# A nanobody against a RelE/StbE family toxin

The target was a type II toxin-antitoxin system mRNA interferase toxin of the RelE/StbE family, from Planctomycetia.

Target sequence: MAKLPNSFRSRNRTTKDFRDLFARLPRRIQELTRSACVLFDADPDHPSLRHHKLDDLKKASHLPDSFSVSITMQYRAIYFVDNNGINVWYWIGTHADCDTFTGKK

Starting nanobody, numbered sequentially along the chain: QVQLVESGGGLVQAGGSLRLSCTASGRTSSIDIMAWFRQAPGKEREFLATVFWDSGSAYYMDSVKGRFTISRDKGKNTVYLQMDSLKPEDTAVYYCTAWEGWPTGEGYWGQGTQVTVSS

Folding the sequences together gives this model.
């Protein structure tokens, strides 16, 4: 197996809308979000993240070419990749709200 | 920069216990989270547990919940992983990681410590 690097840089940013949504979450969920981001940065393909690209449904409110990551079984976060390769996190909420946001409901 | 040094690995019989330590040095004042991962031969890295540096709150993956305990000692800049009821499946290289504030900080890895659990 390849040796892990001694350090890595997080290539993530948040939007104001994301930070507003995040601030309204229960404290426990805020902590779990930060923990999931450690996992995402180290191993974005980890199964617990259920990391996947979102379908670009016409009724969806999310941006094109967006990705979803699970925080818990009940919470998800969404990002897109900007022109510089930075992951821009712009939405977080419950699984039910995510289904509405992504046009599944 | 932050350097991480793991210790406490070794050979242990199934049912036994080990305590891993990981000490941070360098510019440690911005550390937000420390965590443990492991990687067994031929398998992908496995996230195990996190501890929040200021609060001491801990979170565990289901695979180790109830058997492993993560904790920290701020005065020693050290995170611990107490591993109880060890099984052969726990055999892996264990890696400590430290992460500066989300979302834009840096993360750091130690070199790893081998844990081998014999049946």
């Amino acid at each position: 197996m390849a040796k892990l690097p001694n350090s890595f840089r997080s290539r993530n940013r948040t939007t104001k809308d994301f930070r507003d949504l995040f601030a309204r979450l229960p404290r426990r969920i805020q902590e779990l979000t930060r923990s999931a981001c450690v996992l995402f940065d180290a191993d974005p393909d980890h199964p617990s993240l259920r990391h996947h690209k979102l379908d670009d449904l016409k009724k969806a409110s999310h941006l094109p070419d967006s990705f979803s990551v699970s925080i818990t079984m009940q919470y998800r976060a969404i990002y897109f990749v900007d022109n510089n390769g930075i992951n821009v996190w712009y939405w977080i909420g419950t699984h039910a709200d995510c289904d509405t946001f992504t046009g599944k409901k | 920069q932050v350097q991480l040094v793991e210790s406490g690995g070794g050979l242990v019989q199934a049912g036994g216990s080990l305590r891993l330590s990981c000490t941070a040095s360098g510019r440690t004042s911005s550390i937000d989270i420390m965590a443990w991962f492991r990687q067994a031969p031929g398998k992908e890295r496995e996230f195990l547990a996190t501890v929040f540096w200021d609060s001491g709150s801990a979170y565990y993956m289901d695979s180790v919940k109830g058997r492993f305990t993560i904790s920290r000692d701020k005065g020693k800049n050290t995170v611990y992983l107490q591993m109880d009821s060890l099984k052969p499946e726990d055999t892996a290289v264990y890696y400590c990681t430290a992460w500066e504030g989300w979302p834009t900080g840096e993360g750091y890895w130690g070199q790893g410590t081998q844990v081998t659990v014999s049946s």

Every structure and binding outcome described here was computed, and none was measured in an experiment.

## CDR3 and the target's N-terminal loop

The first candidate, Trp99→Arg in CDR3, was computed to be favorable. Tryptophan had rested against the target's Phe8 and Val38 and formed a hydrogen bond with Asp41. Arginine kept Phe8, gave up Val38 and made a salt bridge with Asp41, while the binder's Phe37, Phe52 and Ser55 gained contacts. A slender side chain with a polar tip plausibly suited this spot, where an aromatic ring adjoined a carboxylate. The candidate became the reference, the design to which later swaps were applied.

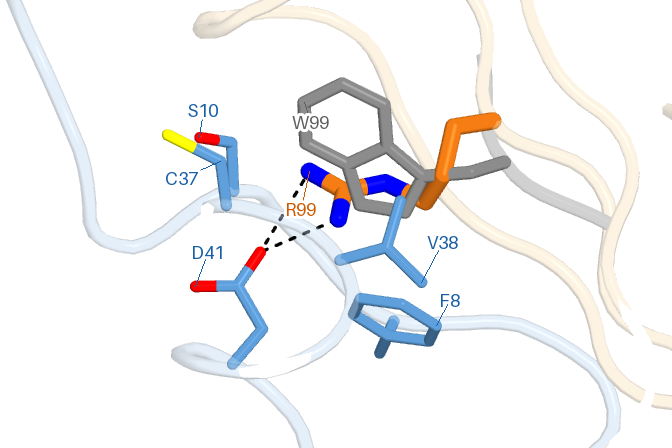
Trp99→Arg near target Phe8, Val38 and Asp41, with the old side chain in gray, the new one in orange and target residues in blue. Only one of the repeated predictions is pictured each time, with dashes for its possible hydrogen bonds; some don't hold up in repeat predictions, and the text doesn't count them.

Tyr108→Ile, further along CDR3, brought a predicted loss and was dropped. Tyrosine had lain against Ser7 in the target's N-terminal loop, whereas isoleucine touched Asn6. A flat ring may have covered this polar stretch better than a branched aliphatic group.

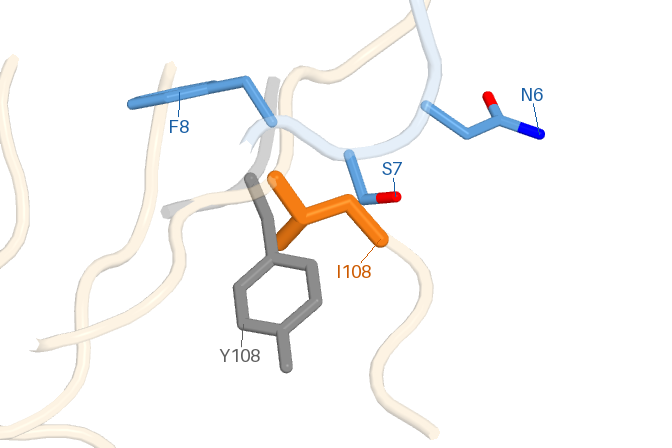
Tyr108→Ile beside target Asn6, Ser7 and Phe8.

Next door, Gly107→Phe was predicted to be severely damaging. Glycine had formed a backbone-to-backbone hydrogen bond with the target's Phe8, and with phenylalanine the complex could not be modelled reliably. The close approach of the two main chains probably left little room for a ring.

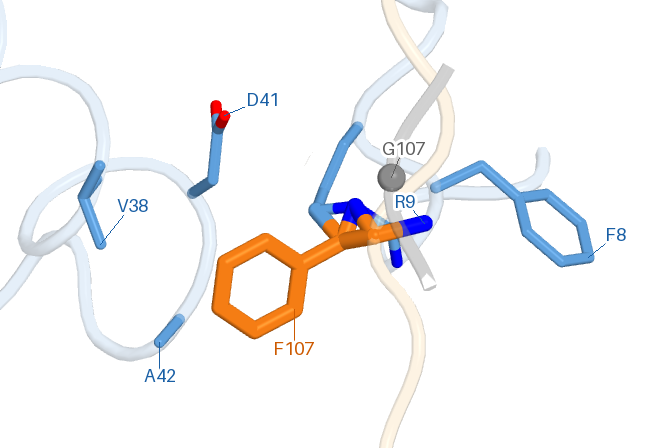
Gly107→Phe near target Phe8, Val38 and Asp41.

Thr104→Trp, in the middle of CDR3, was predicted to be tolerated, with no clear benefit. Threonine had only grazed the target's Ser10 and Asn12. Tryptophan spread over both and reached Arg13, Cys37, Phe40, Asp41 and Trp89. The contacts did not explain why so much new surface brought so little, and the reference kept threonine.

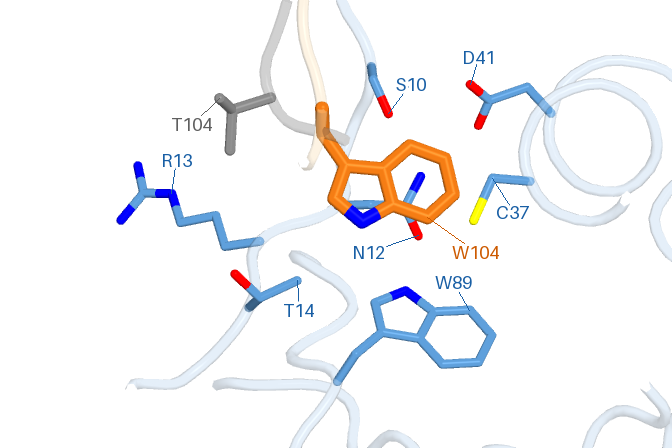
Thr104→Trp among target Ser10, Asn12, Arg13, Cys37, Asp41 and Trp89.

With Gly107→Val, the nanobody was expected to be a much weaker binder. No dependable pose replaced the one in which glycine bonded to the target's Phe8. Valine is much smaller than phenylalanine, so the difficulty seemed to go beyond bulk, perhaps to backbone angles that glycine adopts more easily.

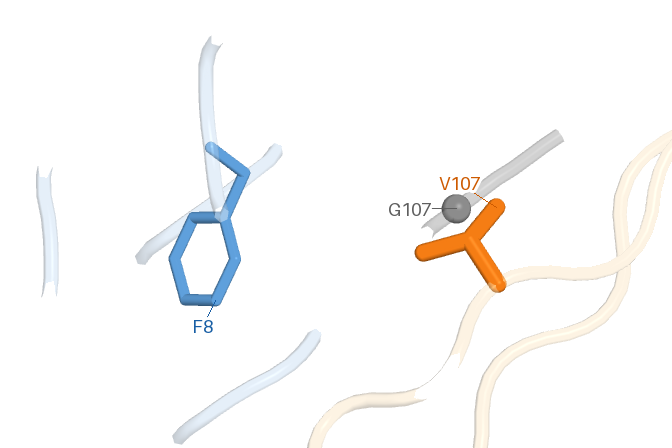
Gly107→Val beside target Phe8.

## CDR1 and CDR2 on the helical face

In CDR2, Asp54→Gly was computed to be unfavorable. Aspartate had formed a salt bridge with Arg34 on the target's helical face, and glycine made no lasting contact. The binder's Ser57 and Ala58 also lost hydrogen bonds to Glu31 and Arg28. Removing the charge and loosening the loop could both have contributed, and aspartate was retained.

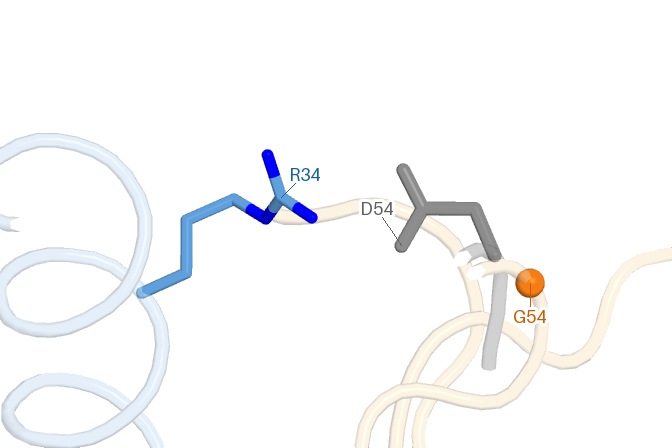
Asp54→Gly near target Arg34.

The CDR1 swap Asp32→Tyr produced a large predicted loss. This aspartate had also paired with the target's Arg34, and without it the binder's placement became uncertain. A bulky, neutral ring was apparently a poor substitute for a compact carboxylate facing arginine.

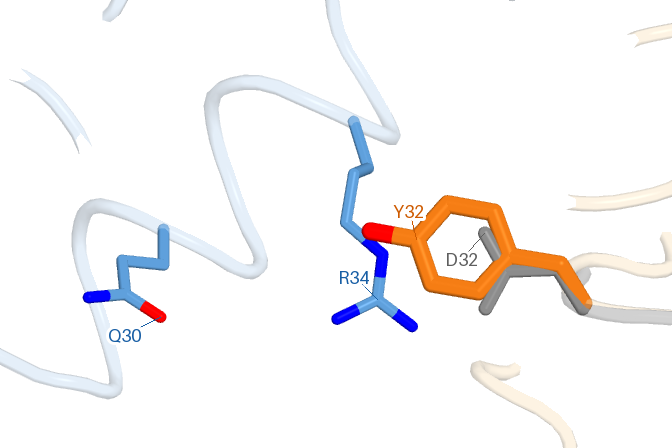
Asp32→Tyr near target Gln30 and Arg34, with the variant laid onto the earlier design's pose.

Phe52→Lys, back in CDR2, was predicted to be very harmful. The ring had lain across the target's Glu31, Arg34 and Ser35, and the lysine candidate yielded no trustworthy complex. Although lysine might have paired with Glu31, it removed a broad, flat surface and would have put positive charge near Arg34. Either effect could have mattered, and the reference stayed unchanged.

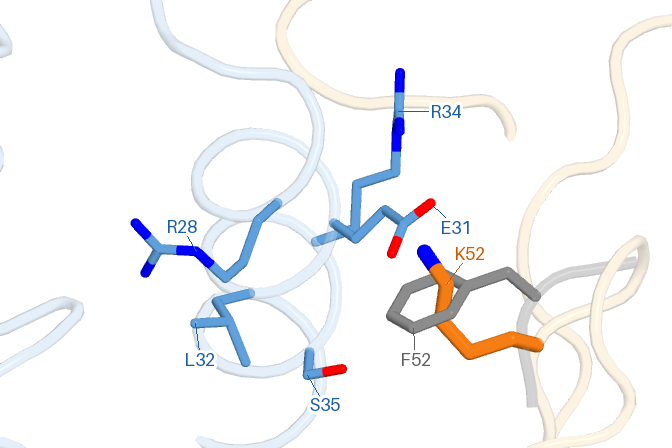
Phe52→Lys by target Glu31, Arg34 and Ser35.

## Along the length of CDR3

Arg99→Tyr was computed to be about neutral. Tyrosine kept the contact with the target's Phe8, added Val38 and replaced the salt bridge to Asp41 with a hydrogen bond. Positive charge therefore seemed dispensable. Tryptophan had also bonded to Asp41, so the advantage of the other two may have lain in a slimmer shape or a better-placed polar tip. Arginine remained in the reference.

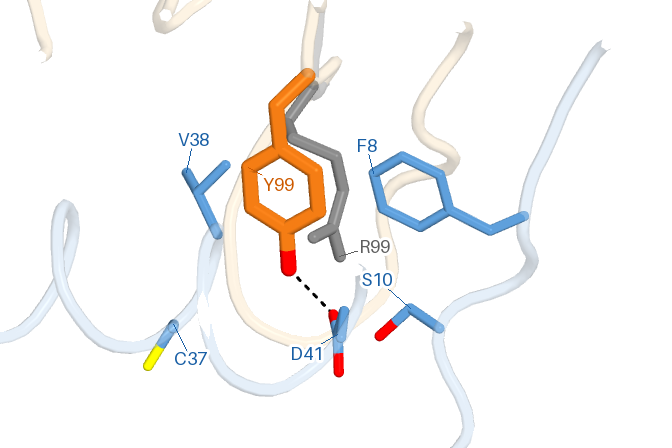
Arg99→Tyr near target Phe8, Val38 and Asp41.

For Gly107→Asn, the result was a steep predicted loss. The pose containing glycine's backbone bond to the target's Phe8 gave way to an unreliable model. Asparagine is polar and can often mimic glycine's unusual backbone angles, so its result suggested that lack of space was at least part of the constraint.

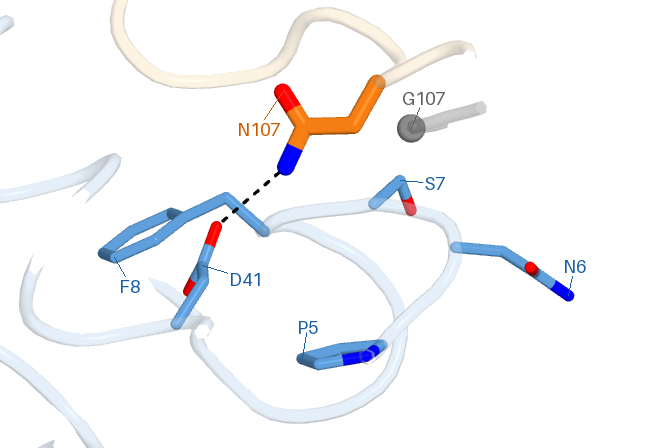
Gly107→Asn near target Asn6, Ser7, Phe8 and Asp41.

The candidate carrying Trp102→Ser was expected to be a far weaker binder. The indole had nestled among the target's Phe18, Phe22, Thr33, Arg34 and Cys37, and no credible arrangement emerged with serine. Tryptophan probably served as an anchor in this largely hydrophobic pocket, which a small hydroxyl side chain could not fill.

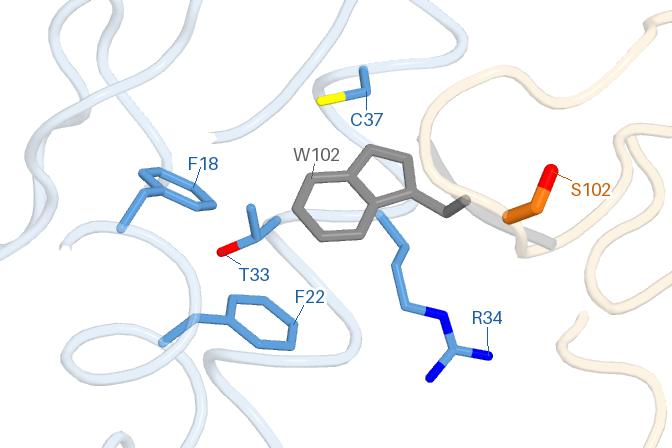
Trp102→Ser among target Phe18, Phe22, Thr33, Arg34 and Cys37, with the variant laid onto the earlier design's pose.

At the adjacent position, Pro103→Arg was predicted to be highly damaging. Proline had touched the target's Thr14 and made a backbone hydrogen bond with Ser10, while the arginine candidate could not be placed with confidence. The swap may have relaxed the loop beside Trp102, and it added positive charge near an arginine-rich part of the target.

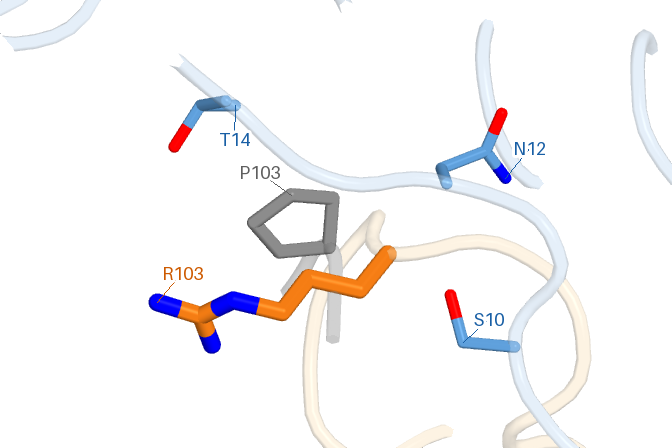
Pro103→Arg near target Ser10, Asn12 and Thr14, with the variant laid onto the earlier design's pose.

Thr104→Gln was predicted to be harmless, though no real improvement, and was not kept. Glutamine reached the target's Arg13, where threonine had merely brushed Ser10 and Asn12. With three quite different side chains faring alike, this position seemed to contribute little to recognition.

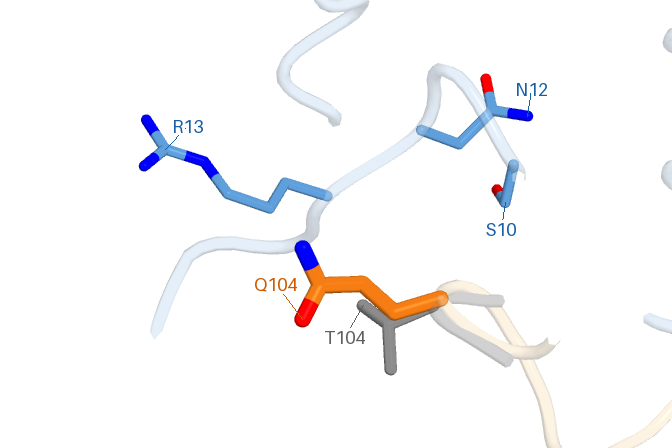
Thr104→Gln near target Ser10, Asn12 and Arg13.

Pro103→Ile was computed to be unfavorable and was set aside. Isoleucine preserved the backbone bond to the target's Ser10 and traded Thr14 for Asn12, Cys37 and Trp89. Meanwhile, the binder's Thr50 and Ser55 lost hydrogen bonds to Ser35 and Glu31. Proline's restraint on the loop may have been worth more than the added hydrophobic contact.

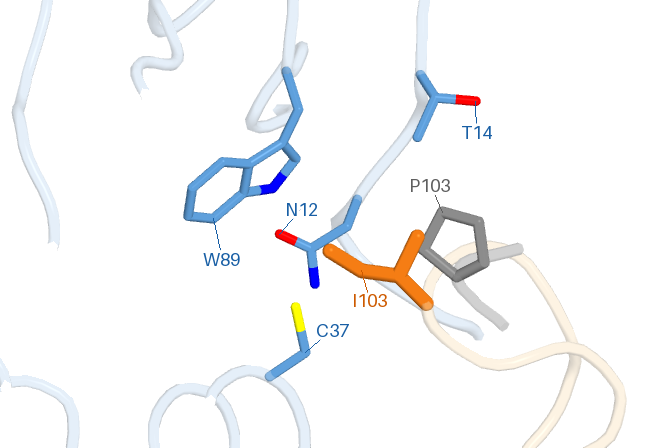
Pro103→Ile among target Asn12, Thr14, Cys37 and Trp89.

Gly105→Asp gave a predicted gain. Glycine had made only glancing contact with the target's Ser10, whereas aspartate formed a salt bridge with Arg34. The binder's Tyr59 also gained a hydrogen bond to Glu31, and Phe47 reached Val38, although a few other contacts disappeared. The benefit plausibly came from offering Arg34 a carboxylate from CDR3 as well. This candidate, carrying Arg99 and Asp105, became the reference.

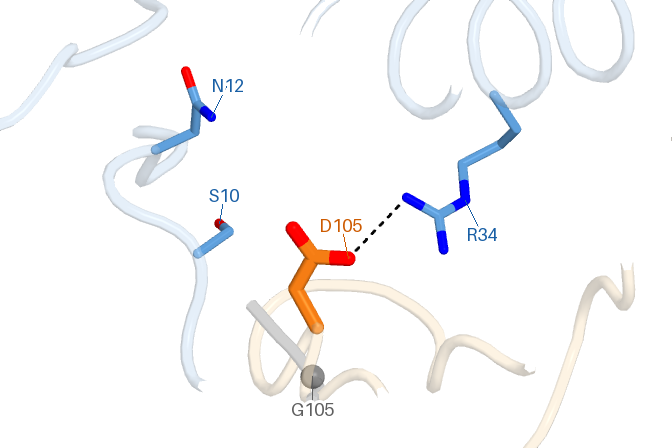
Gly105→Asp with target Ser10, Asn12 and Arg34.

On that background, Pro103→Met was predicted to be harmful and was dropped. Proline now lay against the target's Arg19. Methionine instead touched Asn12, Thr14, Cys37 and Trp89 and made a backbone bond to Ser10, but the binder's Asp105 and Glu100 both lost their links to Arg34. As with the other replacements, removing proline probably disturbed how the loop presented its neighbors.

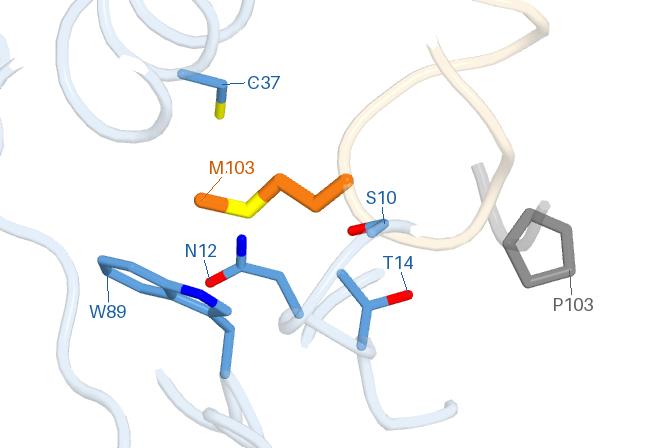
Pro103→Met near target Ser10, Asn12, Thr14, Cys37 and Trp89, with the old binder laid onto the new pose.

Gly107→Thr was computed to be strongly unfavorable. Glycine had still been bonded to the backbone of the target's Phe8, and threonine left the binding mode unresolved. Aromatic, aliphatic and polar replacements had all fared badly, which implied that the site needed the absence of a side chain.

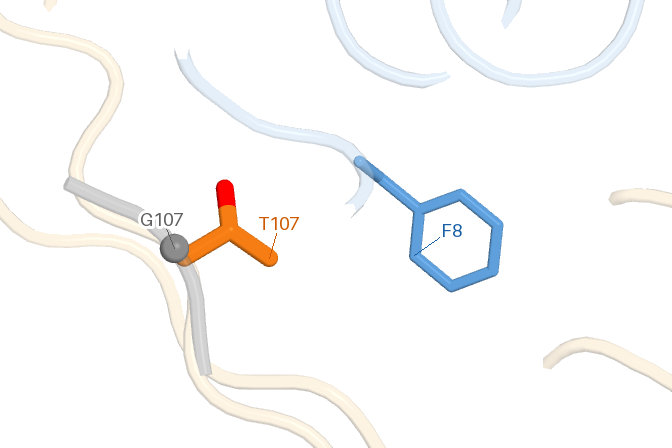
Gly107→Thr beside target Phe8.

## The helical face from Glu31 to Val38

In CDR1, Ile33→Leu was predicted to be advantageous. Both isomers rested against the target's Arg34 and Val38, and the only other change was a lost contact between the binder's Thr50 and the target's Ser35. The contacts thus offered no explanation, though leucine's more distant branch point may have eased the fit. The swap joined Arg99 and Asp105 in the reference.

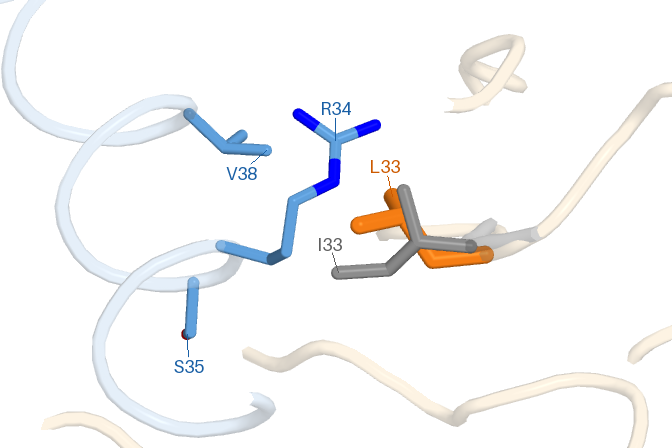
Ile33→Leu by target Arg34, Ser35 and Val38.

The CDR2 swap Tyr59→Arg led to a predicted loss and was not kept. Tyrosine had lain against the target's Glu31 and Leu32 and formed a hydrogen bond with Glu31. Arginine retained only Leu32, making no salt bridge with the glutamate, and the binder's Thr50 lost its hydrogen bond to Ser35. The rigid ring probably positioned its hydroxyl better than a flexible chain could position its charge.

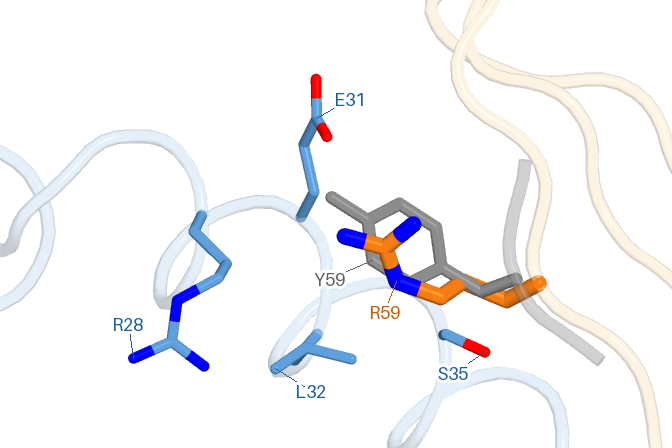
Tyr59→Arg near target Arg28, Glu31, Leu32 and Ser35.

## The interface as a whole

The best design combined Ile33→Leu + Trp99→Arg + Gly105→Asp. It was expected to be a much stronger binder than the starting nanobody, and its interface was modelled with confidence.

Final sequence: QVQLVESGGGLVQAGGSLRLSCTASGRTSSIDLMAWFRQAPGKEREFLATVFWDSGSAYYMDSVKGRFTISRDKGKNTVYLQMDSLKPEDTAVYYCTAREGWPTDEGYWGQGTQVTVSS

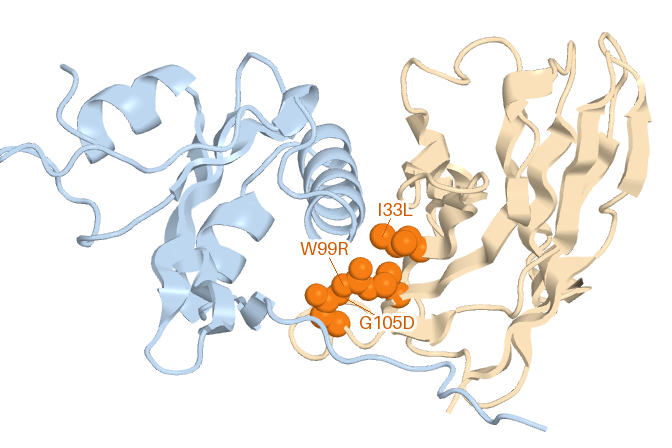
The whole final complex, with the target in pale blue, the binder in pale orange and the side chains that differ from the start as orange spheres.

On the target's helical face, the predictions favored carboxylates around Arg34. Binder Asp32 and Asp105 supplied them in the final model, and Asp54 had been worth keeping when tested earlier. They also favored aromatic rings at binder positions 52 and 59 over the surface around Glu31, and leucine at 33 against Arg34 and Val38. Framework Phe37 and Phe47 covered the neighboring hydrophobic patch, although neither was varied.

In CDR3, the predictions favored tryptophan at 102 for the pocket lined by target Phe18, Phe22 and Cys37, with proline beside it at 103. Arginine or tyrosine at 99 spanned target Phe8 and Asp41. Along the target's N-terminal loop, glycine at 107 allowed backbone pairing with Phe8, and tyrosine at 108 lay against Ser7. Position 104 accepted varied side chains without clear benefit.

The changes to avoid, by these predictions, were adding a side chain at 107, shrinking Trp102, replacing Pro103, removing acidic partners of the target's Arg34, and exchanging the CDR2 rings for basic residues. Extra contact alone brought no dependable predicted gain, and a new charge was best placed where it could pair without displacing a well-seated ring.